# Side-chain preferences at a minibinder interface with a Wallemia hydrophobin

The starting design is an 83-residue helical minibinder that lays its second and third helices across the strands and loops of a hydrophobin from Wallemia. Nothing here has been assayed: all structures and effects on binding are a model's predictions.

Target sequence: MFKLATVSALLATAALVSAGGPAEVCTGSGGGCVDYQVTKDCCAAVDQNTRFDEVFHQCIPLLANGINTGGMVDCCESRGAGSREEEIGAATGVC

Starting design: SLMIRLMLEGSKQNKEIARELAKFNKQAALLLDQVEDEIEFFEQNRDAGERGDPNAIEDLATIHLKISLYVGNFTQNLIAEAQ

Residues belong to the binder unless marked as the target's. On helix 2, Q34 hydrogen-bonds to target D53, and F41 rests against target L62 and L63. Helix 3 runs from D59 and T62, beside target L63 and A64, through Y70, on target F56, I60 and I88, to F74, on target V55. Each mutant is made from and compared with the reference, the best design so far.

## Around the target's P61–A64 segment

The first mutant combines Q34K, D59I and Q76Y. Q34 bonds to target D53, D59 touches target L63 and bonds to the backbone of target A64, and Q76 has no steady partner. The result is a predicted loss, with no reliable placement of the binder. Removing the hydrogen-bonding groups may be responsible, but the edits cannot be separated.

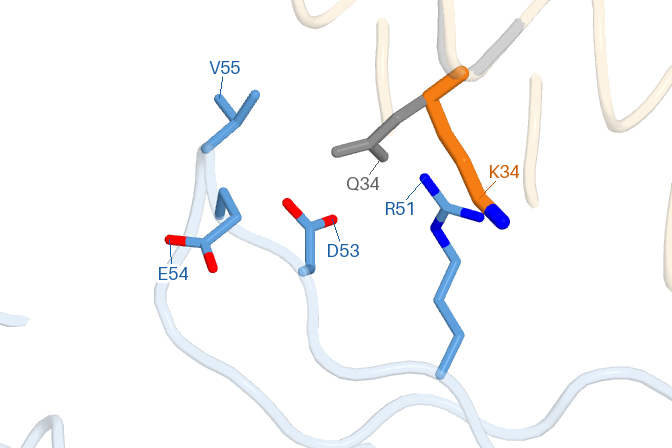
Q34K, laid onto the reference pose, near target R51, D53, E54 and V55, with the old side chain gray, the new one orange and target residues blue. In every panel, a dashed line is a polar contact in that particular model; the text follows the consensus of the predictions, so the two can differ.

K66N shortens a lysine that lies against target L62 and bonds to the target backbone at P61 and L62. Predicted binding is essentially unchanged, and the starting design remains the reference. N66 keeps the bond to target P61, while Q34 and D37 pick up target R51, perhaps offsetting what the lysine supplied.

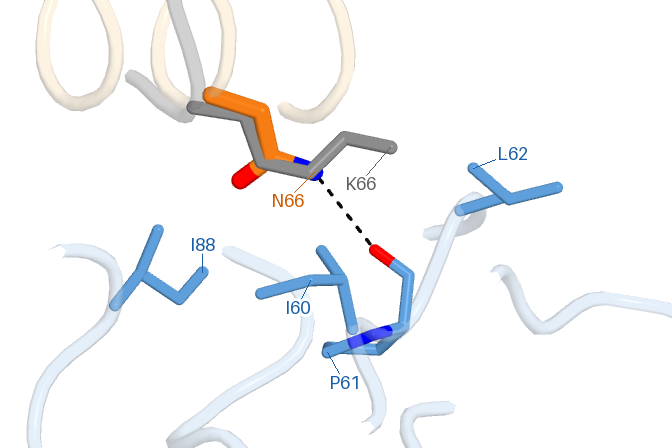
K66N beside target I60, P61, L62 and I88.

Next come K15A, F41L and L65Q. K15, on helix 1, makes no lasting target contact, F41 meets target L62 and L63, and L65 meets target A19. Together they give a predicted gain and become part of the reference. L41 and Q65 keep the same partners, and I63 now reaches target L63. A smaller residue at 41 may let the helices settle closer, although no edit is tested alone.

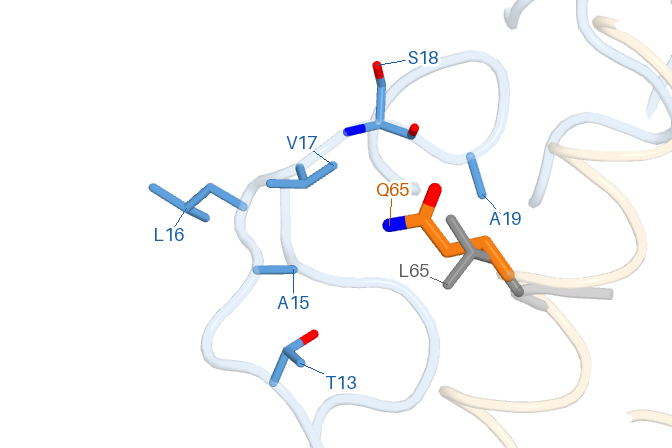
L65Q beside target T13 and the target stretch from A15 to A19.

## The helix 3 face

F74V shrinks a side chain that, in the reference, covers target V55 and F56. A large predicted loss follows. V74 touches only target F56, and Q27 now meets target V55. Valine seems too short to cover this hydrophobic loop as the ring does.

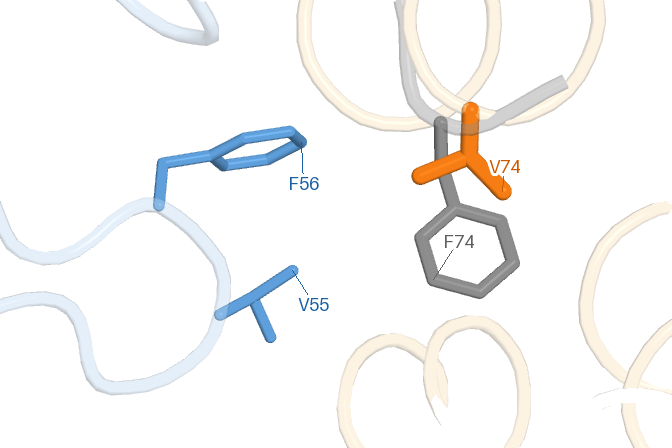
F74V with target V55 and F56.

T62M, L69H and N73A alter successive turns of the helix. T62 sits against target A19, L63 and A64, and L69 against target I88, while N73 bonds to the backbone of target I88 and touches target G89. This mutant shows a predicted loss. The binder shifts, M62 retains only target A64, and E38 loses a salt bridge to target R51. H69 takes over the backbone bond and A73 meets target F56 and G89, but these contacts apparently do not compensate.

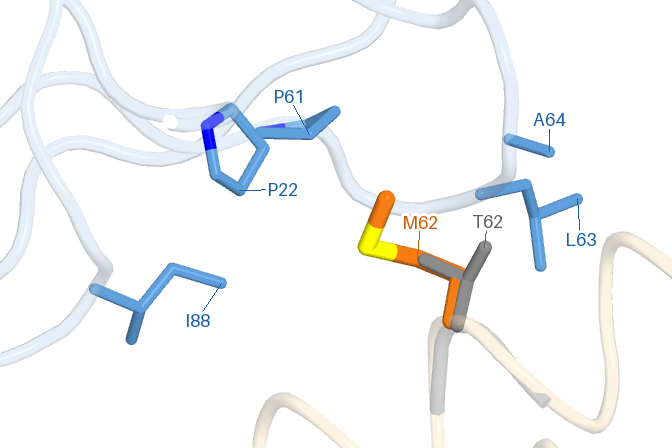
T62M, with the old binder laid onto the new pose, near target P22, P61, L63 and A64.

K66N is now made in the current reference, where K66 bonds to the target backbone at P61 and L62 and leans on target I88. Here it brings a predicted gain and is carried forward. N66 bonds to target S18 as well as the backbone of target P61, Q34 moves its packing from target V55 to D53, and E38 meets target L62. The short amide may be useful when positioned to link these target loops, which would explain why the same edit is neutral in the starting design.

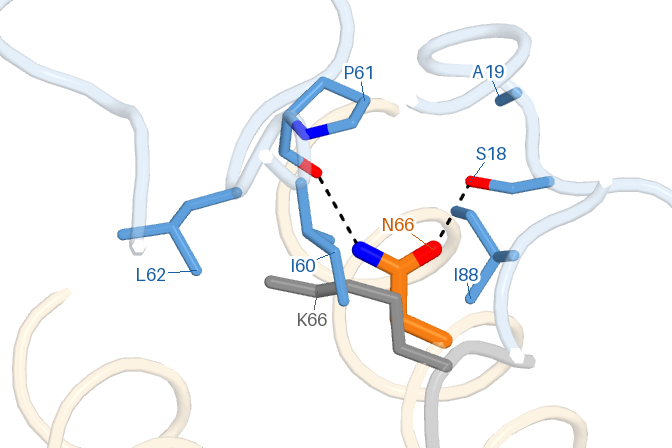
K66N among target S18, A19, P61, L62 and I88.

## Helix 2 and the margins of the interface

L31V, D37H and L41Q all fall on helix 2, where L31 touches target F56, D37 forms a salt bridge with target R51, and L41 touches target L63. The predicted loss is large. V31 meets target V55 instead, H37 touches target R51 without the salt bridge, Q41 only grazes target L62, and I63 leaves target L63. Giving up both charge pairing and hydrophobic cover is a plausible cause.

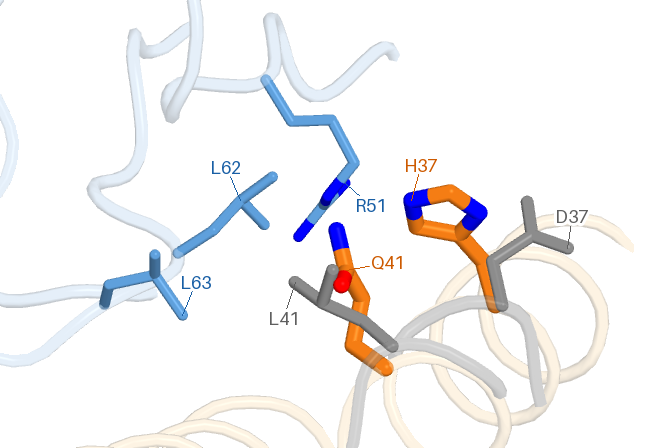
D37H and L41Q with target R51, L62 and L63.

L31F alone enlarges the leucine next to target F56. It produces a large predicted loss, and the model finds no convincing arrangement of the complex. The ring may crowd the target loop or the binder's own helices, though there are no contacts to confirm this.

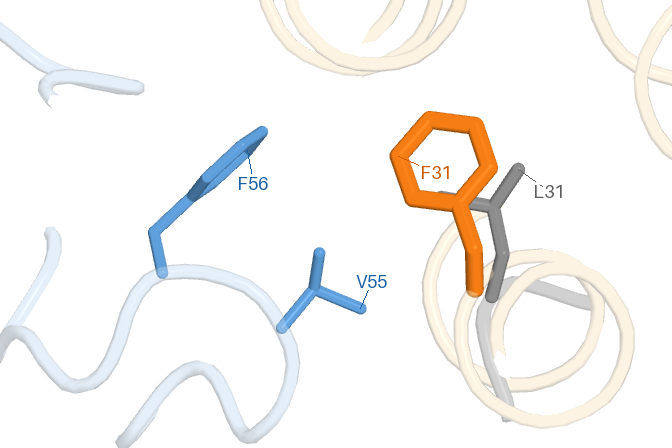
L31F near target V55 and F56.

Another mutant carries E58Y, T62L and T75V. E58 brushes target A64, T62 fits against target L63 and A64, and T75 has no persistent target contact. The outcome is a large predicted loss, leaving the binder's position uncertain. As with T62M, a larger residue at 62 accompanies a loss, which suggests limited room, but other edits are present in both cases.

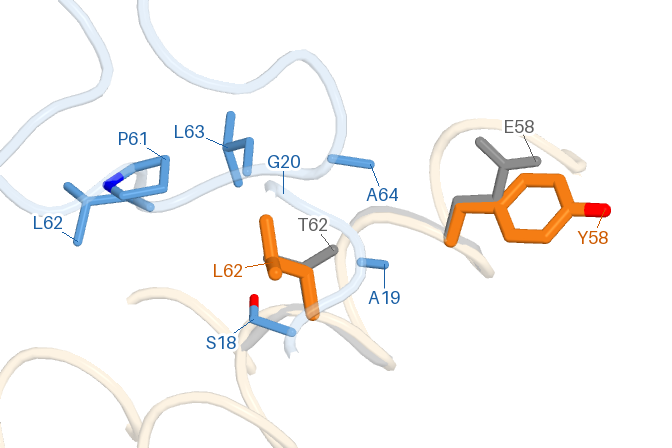
T62L and E58Y, laid onto the reference pose, near target A19, G20, L63 and A64.

## Around target F56, I60 and I88

Y70F removes the hydroxyl from the ring lying on target F56, I60 and I88. The model returns a predicted loss. F70 keeps those partners, but E38 parts from target L62 and I63 from target L63. A polar tip may suit this site, although the local contacts do not explain the difference.

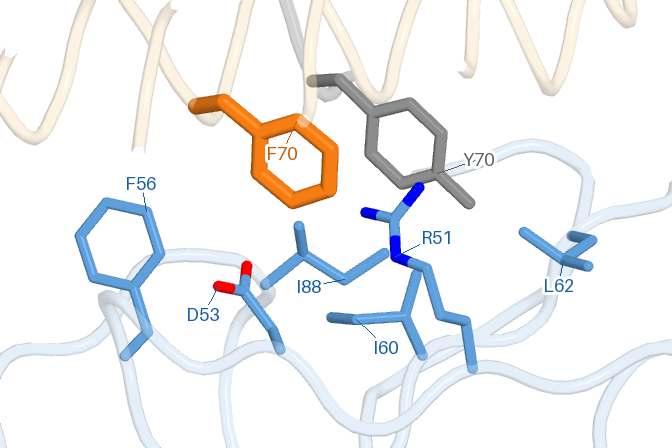
Y70F among target R51, D53, F56, I60 and I88.

L30F, N66D and F74W are made together. L30 skims target V55, N66 bonds to target S18 and the backbone of target P61, and F74 rests on target V55. The combination incurs a large predicted loss and yields no dependable pose. Aspartate cannot donate a hydrogen bond to a backbone carbonyl as asparagine can, and the larger rings may compete for space around target V55.

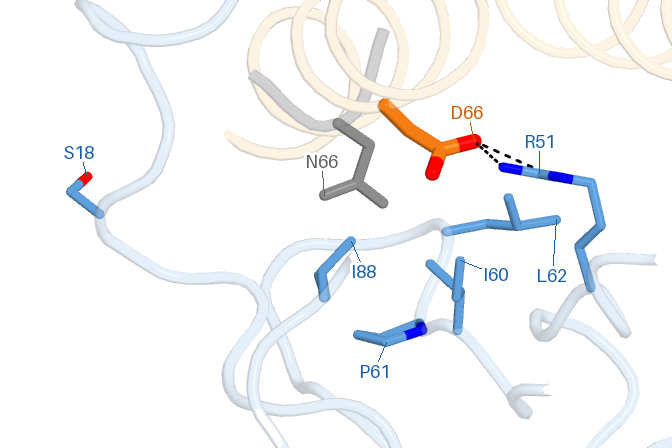
N66D near target S18, R51, P61 and L62.

Y70R puts a long, positively charged side chain in place of the ring on target F56, I60 and I88. This gives a large predicted gain, and the mutant becomes the reference. R70 preserves that packing and adds a salt bridge to target D53, despite the like charge of target R51 nearby. The binder shifts: T62 bonds to the backbone of target G20, N66 meets target I88, and N73 moves its backbone bond from target I88 to G89. Arginine probably fits because its methylene groups cover the hydrophobic patch while its tip reaches the acid.

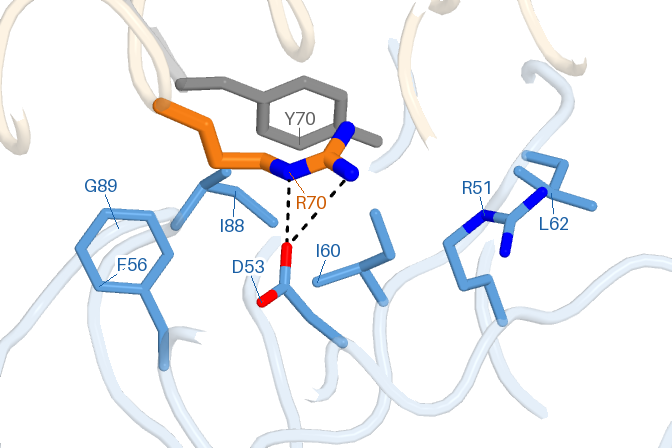
Y70R among target R51, D53, F56, I60 and I88.

R70Q substitutes a shorter, neutral amide for the arginine that pairs with target D53 and spans the patch. It registers a predicted loss. Q70 touches target F56 and I88 but neither D53 nor I60, and the pose moves, returning N73 to the backbone of target I88. Polarity alone thus appears to be no substitute for arginine's reach and charge.

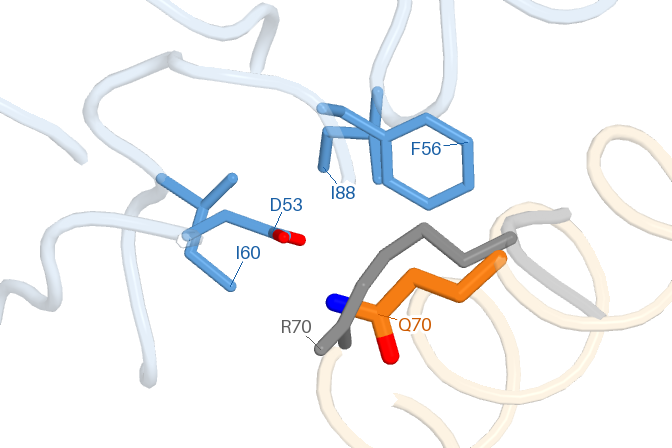
R70Q, with the old binder laid onto the new pose, beside target D53, F56, I60 and I88.

## The target's charged strand and flanking loops

The edits L30V, E38F and L69S replace, respectively, a leucine in glancing contact with target V55, a glutamate that pairs with target R51 and touches target L62, and a leucine on target I88. Their net effect is a predicted loss. All keep their neighbors, and N73 gains hydrogen bonds to target E87 and the backbone of target I88, but F38 cannot form the salt bridge. That, or thinner cover of target I88 by serine, may outweigh the additions.

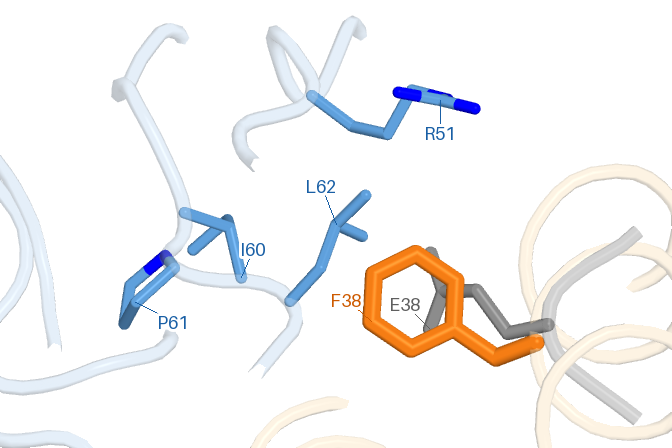
E38F with target R51, I60, P61 and L62.

Q27M and L31I are combined with T62S. Q27 lightly touches target E54 and V55, L31 just reaches target V55, and T62 bonds to the backbone of target G20 while nestling against target G20, L63 and A64. A predicted loss results. M27 and I31 both pack against target V55, and S62 keeps the hydrogen bond but packs only against target A64. Threonine's methyl group may fill a useful space, though its role is not isolated.

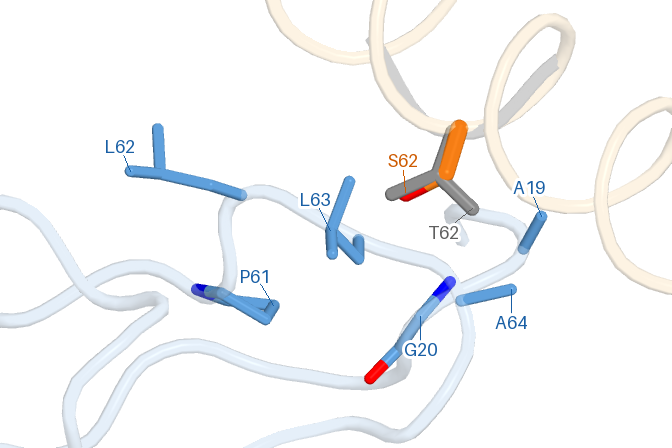
T62S beside target A19, G20, L63 and A64.

D59I, A61G and R70E change helix 3. D59 touches target L63 and bonds to the backbone of target A64, A61 has no regular partner, and R70 joins target D53 to the hydrophobic patch. The mutant suffers a large predicted loss. In a shifted pose, I59 lacks the backbone bond, and E70 packs only against target F56 while bringing negative charge close to target D53. Repulsion is a likely contributor, and glycine may also loosen the helix.

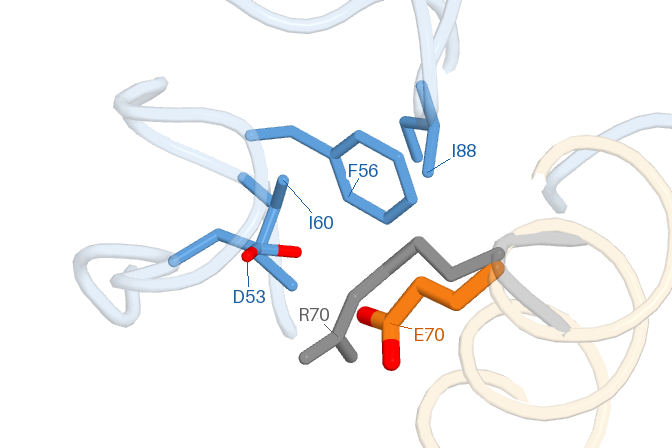
R70E, with the old binder laid onto the new pose, beside target D53, F56, I60 and I88.

## The interface as a whole

The best design of the series carries K15A, F41L, L65Q, K66N and Y70R. It shows a large predicted gain over the start, and its interface is modelled with confidence.

Final design: SLMIRLMLEGSKQNAEIARELAKFNKQAALLLDQVEDEIELFEQNRDAGERGDPNAIEDLATIHQNISLRVGNFTQNLIAEAQ

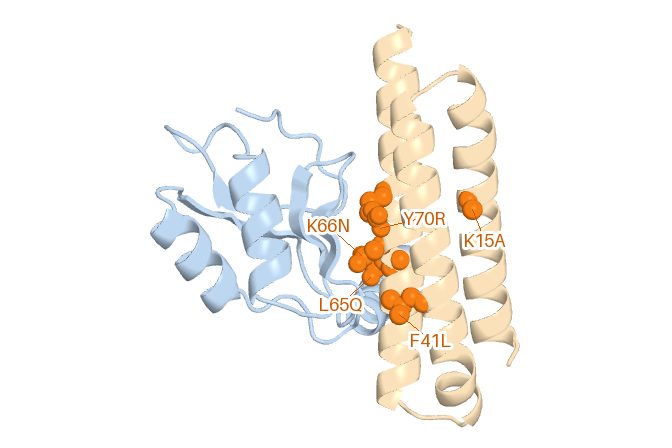
The final complex, with the target pale blue, the binder pale orange and side chains that differ from the start as orange spheres.

On the evidence of single edits, the predictions favor arginine at 70, to cover target F56, I60 and I88 and pair with target D53, and phenylalanine at 74, against target V55. They also favor leucine over phenylalanine at 31, and asparagine at 66, bonded to the target backbone at P61, once K15A, F41L and L65Q are present.

The combined edits point less firmly to Q34 beside target D53, acids at 37 and 38 facing target R51, and leucines at 41 and 69 against target L62 and I88. They likewise support compact polar residues at 59, 62 and 73 that bond to the backbone of the target's loops. The predictions disfavor a neutral or acidic replacement for R70, a small residue at 74 and a ring at 31, and they suggest avoiding bulk at 62 or trading salt bridges and backbone hydrogen bonds for packing alone.